The target, a glutathione-specific gamma-glutamylcyclotransferase from Alphaproteobacteria: MEPTIDIPNGLRSVPWSDGRRRAHLEATIAQAPDPDAIWVFGYGSLIWDPRFEPLETRFATLDVHRRSFCFWTTMGRGTPEKPGLGLGVVPSDGPVEGLAYRLDPKGLNDVLEALWLREMRAGVYHAEWKRIRTSEGCIHAIVYVANNDHPNFAGDLPLEEQARIIARAKGAMGWSYEYLGRLVKGFKQYGINDTYHEELYKRIMEIISVRQ

The starting binder, a nanobody: QVQLVESGGGLVQAGDSLRLSCAASGRIPLIYAIAWFRQAPGKEREFVAAIEWKFGDTYYADSVRGRFTISKDNAKNTVNLRMNSLKSEDTAIYYCAANLGYDDDDFFDEDDLDYWGQGTQVTVSS

The site was rich in arginine. The target's Arg12, Arg121 and Arg182 paired with acidic nanobody residues and its Arg51 hydrogen-bonded to the CDR3 backbone, while Trp48, Met75, Leu117 and Met173 offered nonpolar surface. Numbering is sequential along each chain and follows no antibody scheme. All structures and effects on binding described here came from a structure prediction model, with nothing measured at the bench. Each round modified the template, meaning the best design so far.

The first round made L30K and Y32A in CDR1, where Leu30 had rested against the target's Asp110 and Ala114, and Tyr32 against its Arg51 and Met173. Predicted binding was reduced, and the template stood. The variant could not be placed reliably. Losing either bulky side chain may have cost packing, but their effects could not be separated.

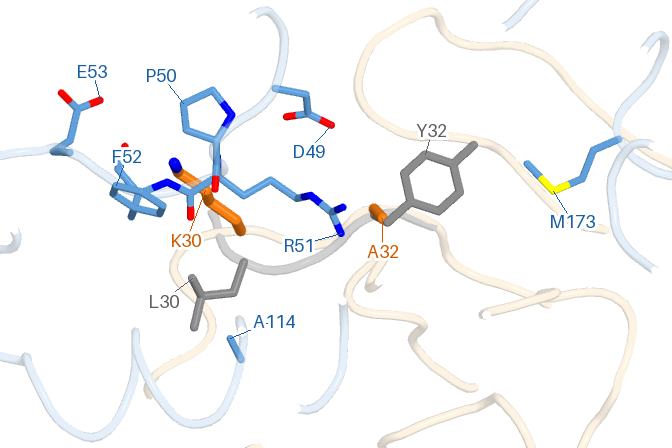
L30K and Y32A overlaid on the template's pose near Arg51, Ala114 and Met173, with old side chains gray, new ones orange and target residues blue. Here and below, any dashes link polar atoms that lie close in one sampled model; a bond that most other predictions lack is treated as absent in the text.

Round two combined F55H and D112S. Phe55 in CDR2 had lain against the target's Trp48 and Asp49, and Asp112 in CDR3 had hydrogen-bonded through its backbone to target Arg121. The pair reduced predicted binding and was dropped. No trustworthy pose emerged, so a poorer fit of polar histidine beside the tryptophan was only one possibility.

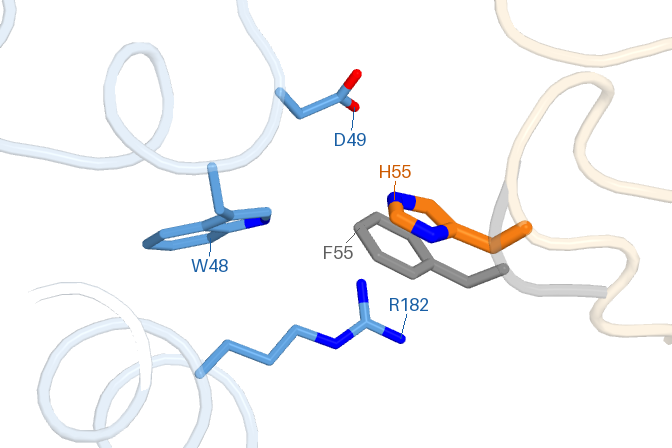
F55H beside the target's Trp48, Asp49 and Arg182.

Next, D103Y replaced a CDR3 aspartate that sat near the like charge of target Glu119. Predicted binding was essentially unchanged, and the aspartate stayed. The tyrosine reached target Met173, while the binder's Asp104 lost contact with target Thr73, so gains and losses may have cancelled.

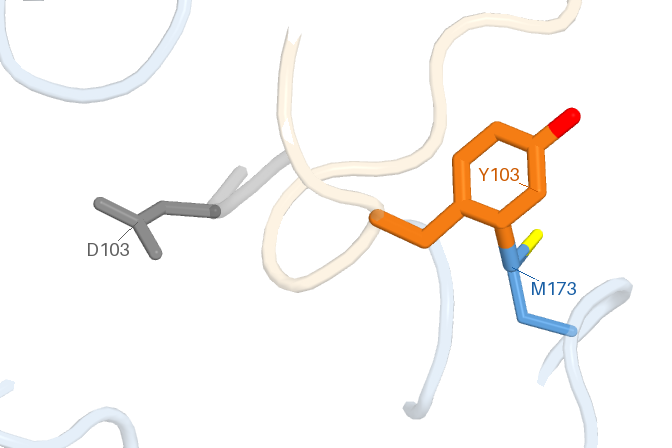
D103Y near target Met173, with the old binder overlaid on the new pose.

Round four tried D112F, at the aspartate whose backbone bonded to target Arg121. Predicted binding was greatly improved, and this variant became the template. The ring settled against the target's Pro15, Met75 and Arg121. Proline, methionine and the aliphatic stem of arginine probably made a better seat for an aromatic group than for a carboxylate. Elsewhere, the binder's Leu30 backbone bonded to target Arg51 and its Leu100 met target Leu117. Its Asp103 left target Glu119 for Arg77, although its Asp104 lost target Thr73.

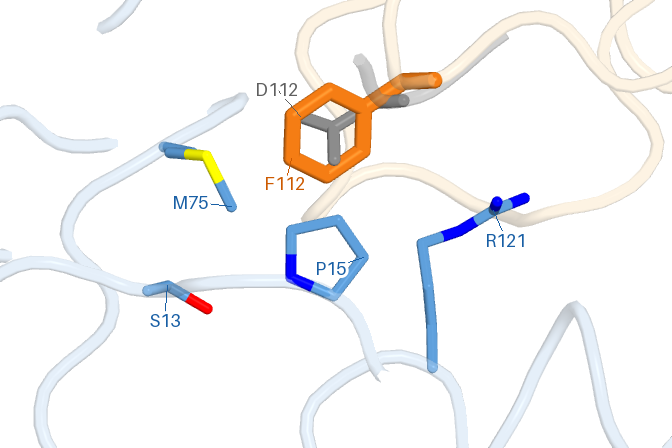
D112F among the target's Ser13, Pro15, Met75 and Arg121.

P29L then changed a CDR1 proline that only grazed target Arg51. This left predicted binding about the same, and the template was retained. The leucine merely brushed the target's Arg51 and Glu53, apparently too lightly to matter.

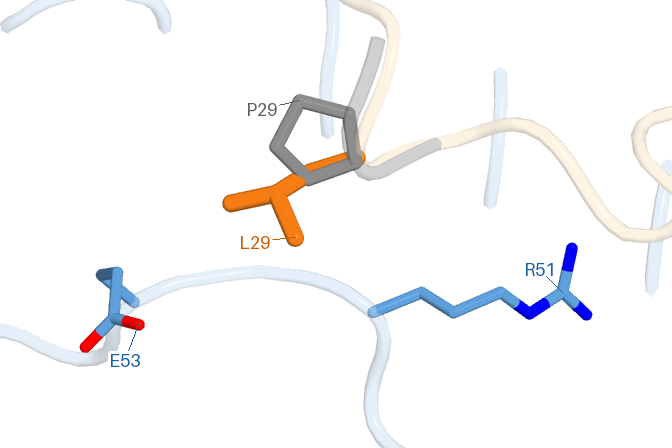
P29L near the target's Arg51 and Glu53.

Round six put P29L together with Y32F and D105E. Pro29 had skimmed target Arg51, Tyr32 had leaned on target Arg51 and Met173, and Asp105 in CDR3 had lain along target Arg121 in a salt bridge. Predicted binding improved, and all three were carried forward. Leu29 now sat firmly against the target's Arg51 and Glu53, while Phe32 and Glu105 kept their predecessors' partners. Since P29L alone had been neutral, the gain probably needed at least one of its companions.

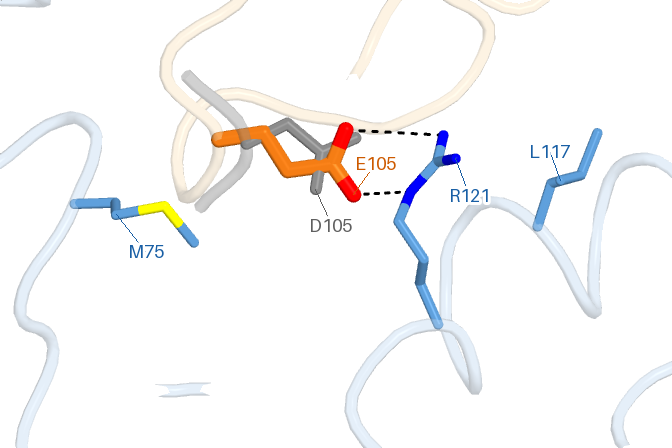
D105E with the target's Met75, Leu117 and Arg121.

L30I and G101E followed. Leu30 and CDR3's Gly101 had both bonded to target Arg51 through their backbones, and the leucine had also contacted target Asp110 and Ala114. The result was a large reduction in predicted binding, and neither was kept. Ile30 lost only Asp110, but Glu101 lost the backbone bond and scarcely reached the target's Arg51 and Arg118. Salt bridges from binder Lys54 to target Asp49 and from binder Glu105 to target Arg121 vanished, as did the bond from binder Asp106 to target Gly76. A side chain at 101 may have displaced the loop, though it was not tested alone.

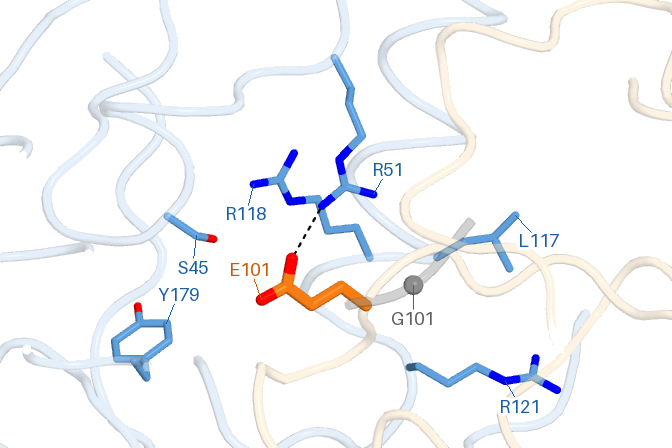
G101E amid the target's Arg51, Leu117, Arg118 and Arg121.

Round eight introduced L29K, F32W and D106T. Leu29 had contacted the target's Arg51 and Glu53, and Phe32 its Arg51 and Met173. Asp106 in CDR3 had touched target Met75 and bonded to the Gly76 backbone. Together they reduced predicted binding, leaving the template in place. Lys29 formed a salt bridge with Glu53, but Trp32 and Thr106 made only glancing contacts, and binder Asp103 came away from target Arg77. The new charge pair seemingly could not repay those losses.

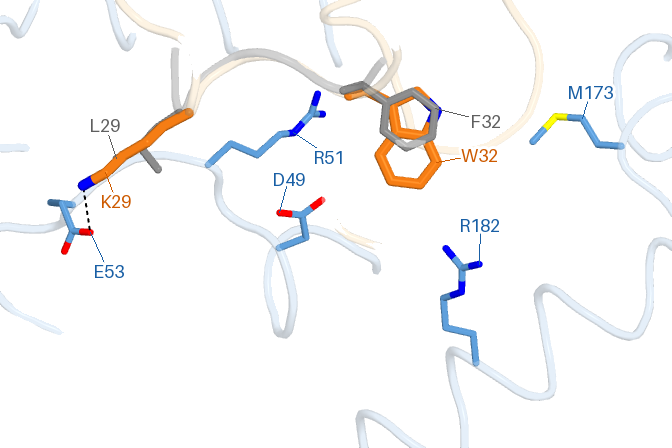
F32W and L29K near the target's Arg51, Glu53 and Met173.

In round nine came L30S and F107I. Leu30 had its backbone bond to target Arg51 and contacts with Asp110 and Ala114, while Phe107 in CDR3 lay against target Met173. Predicted binding was improved, and both entered the template. Ser30 kept only the backbone bond, Ile107 still met Met173, and binder Arg27 lost its salt bridge to target Asp110. These contacts did not explain the gain.

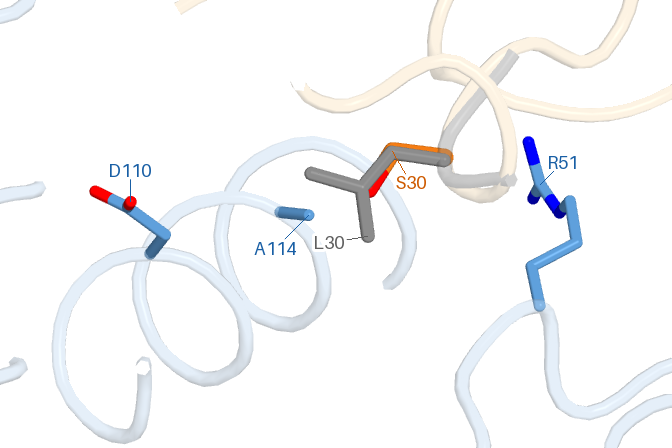
L30S beside the target's Arg51, Asp110 and Ala114.

Round ten paired F32D with N99W. Phe32 at this stage rested on target Met173, and Asn99 in CDR3 hardly reached target Arg121. Predicted binding was sharply reduced, and the pair was discarded. Without a dependable pose the cause remained uncertain: a charge beside methionine or the bulk of tryptophan could each have been responsible.

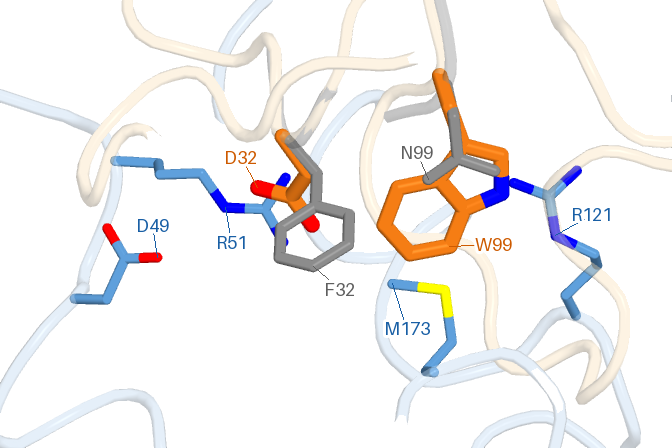
F32D and N99W overlaid on the template's pose near the target's Asp49, Arg51, Arg121 and Met173.

The next substitutions were E52R, D103E and D104F. Glu52 in CDR2 had formed a salt bridge with target Arg182 and Asp103 with target Arg77, while Asp104 lightly touched target Met75 and Gly76. The combination greatly reduced predicted binding and was not adopted. The model could not settle on a binding geometry. Placing arginine opposite Arg182 suggested charge repulsion, though the CDR3 changes may have contributed.

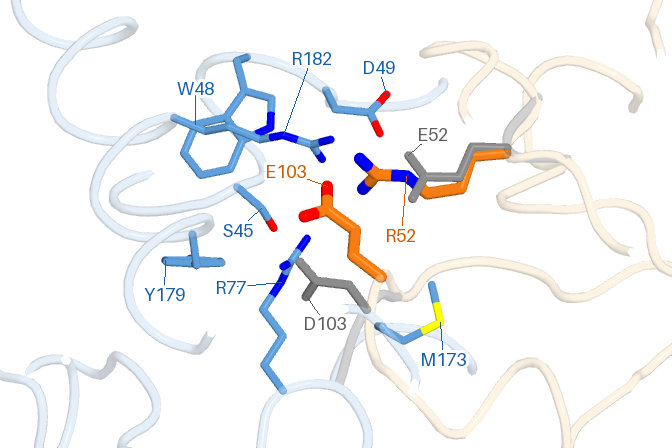
D103E and E52R overlaid on the template's pose near the target's Trp48, Arg77 and Arg182.

Round twelve made the reversion F112D, at the ring lying against the target's Pro15, Met75 and Arg121. Predicted binding was reduced, so phenylalanine stayed. The aspartate found a salt bridge with target Arg12, and binder Phe32 regained target Arg51. Covering the nonpolar patch was apparently worth more than both.

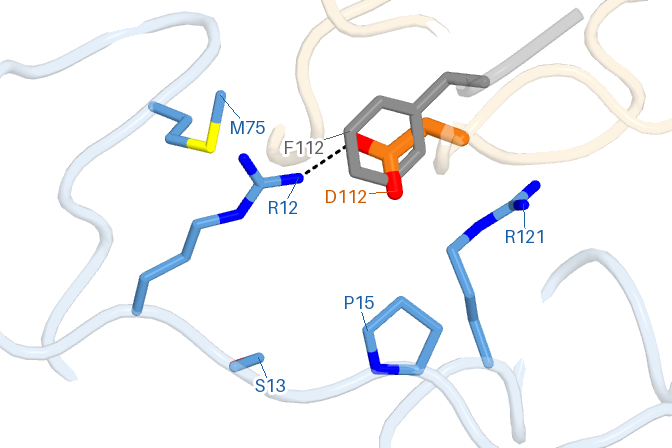
F112D with the target's Arg12, Pro15, Met75 and Arg121.

D103S then replaced the aspartate that lay against target Arg77 in a salt bridge. There was no appreciable change in predicted binding, and the template held. Serine remained against Arg77 and hydrogen-bonded to it, suggesting, as tyrosine had, that the charge here was dispensable.

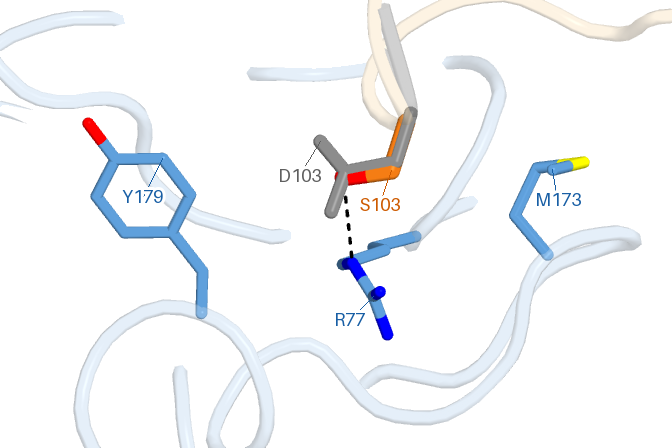
D103S near the target's Arg77, Met173 and Tyr179.

Round fourteen tested Y102N in CDR3. The tyrosine had nestled among the target's Ser45, Trp48 and Tyr179, with a hydrogen bond to Trp48. This improved predicted binding, and the variant became the template. Asparagine hydrogen-bonded to target Arg51 and to the backbone of target Arg118. Binder Phe32 recovered its Arg51 contact, while binder Lys54 lost its salt bridge to target Asp49. A compact amide, able to donate and accept hydrogen bonds, may have suited these polar surroundings better than the ring.

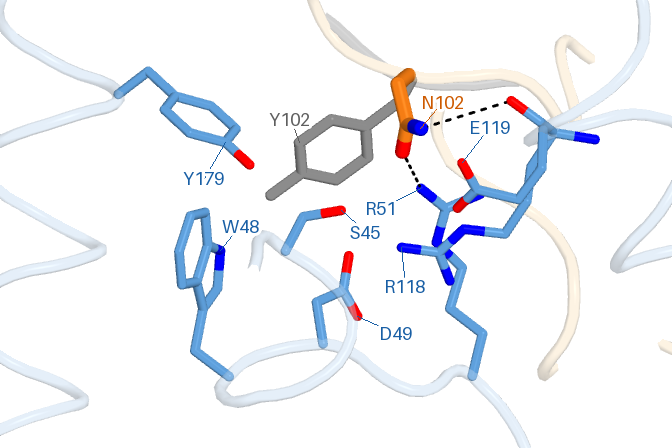
Y102N among the target's Ser45, Trp48, Arg51, Arg118 and Tyr179.

In round fifteen, I107E replaced the isoleucine resting on target Met173. Predicted binding was reduced, and the isoleucine remained. Glutamate instead contacted the target's Met75 and Ala172 and bonded to its Gly76 backbone. Neighbouring contacts shifted too: binder Asp103 traded packing against target Arg77 for a salbridge with Arg182, Asn102 lost its bond to target Arg51, and Glu105 no longer lay along target Arg121. Phenylalanine and isoleucine had both held Met173, so a nonpolar residue here probably helped position the loop.

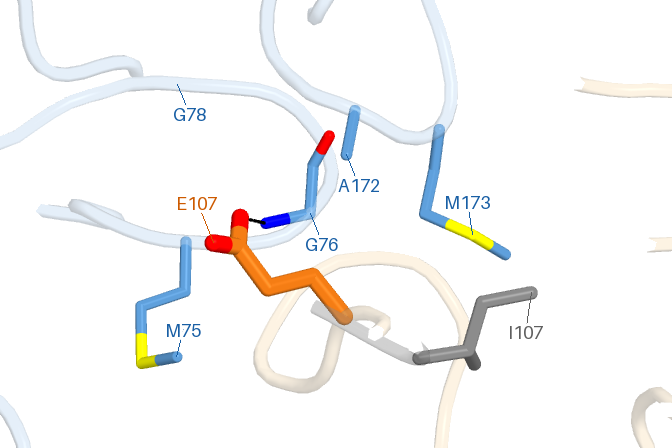
I107E beside the target's Met75, Gly76, Ala172 and Met173.

The best design came from round fourteen and carried P29L, L30S, Y32F, Y102N, D105E, F107I and D112F. Its interface was modelled with confidence, and its predicted binding was greatly improved over the start.

Its sequence: QVQLVESGGGLVQAGDSLRLSCAASGRILSIFAIAWFRQAPGKEREFVAAIEWKFGDTYYADSVRGRFTISKDNAKNTVNLRMNSLKSEDTAIYYCAANLGNDDEDIFDEDFLDYWGQGTQVTVSS

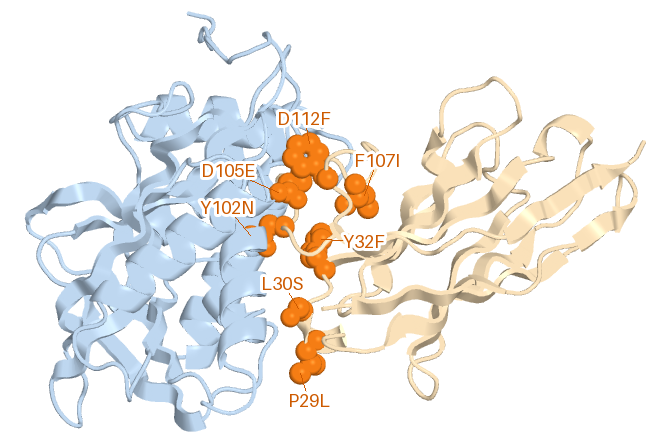
The whole final complex, with the target pale blue, the binder pale orange and side chains that differ from the start as orange spheres.

The predictions favored a binder whose CDR3 combined nonpolar anchors with polar partners for the target's arginines. The best-isolated preferences were phenylalanine at binder position 112, against target Pro15, Met75 and Arg121; asparagine at 102, bonding to target Arg51 and Arg118; and a hydrophobic residue at 107, on target Met173. Around these, the binder's Glu52 and Asp57 paired with target Arg182, Glu105 and Asp114 with target Arg121, and Asp109 with target Arg12. Its Phe32 and Phe55 supplied aromatic packing, and the backbone of its Leu100 and Gly101 held target Arg51. Position 103 was tolerant.

Despite all those arginines, the predictions disfavored acids at binder positions 107 and 112. More tentatively, because the substitutions came in groups, they argued against a positive charge at 52, glutamate at 101, a small, charged or oversized residue at 32, and giving up Phe55 or Asp106.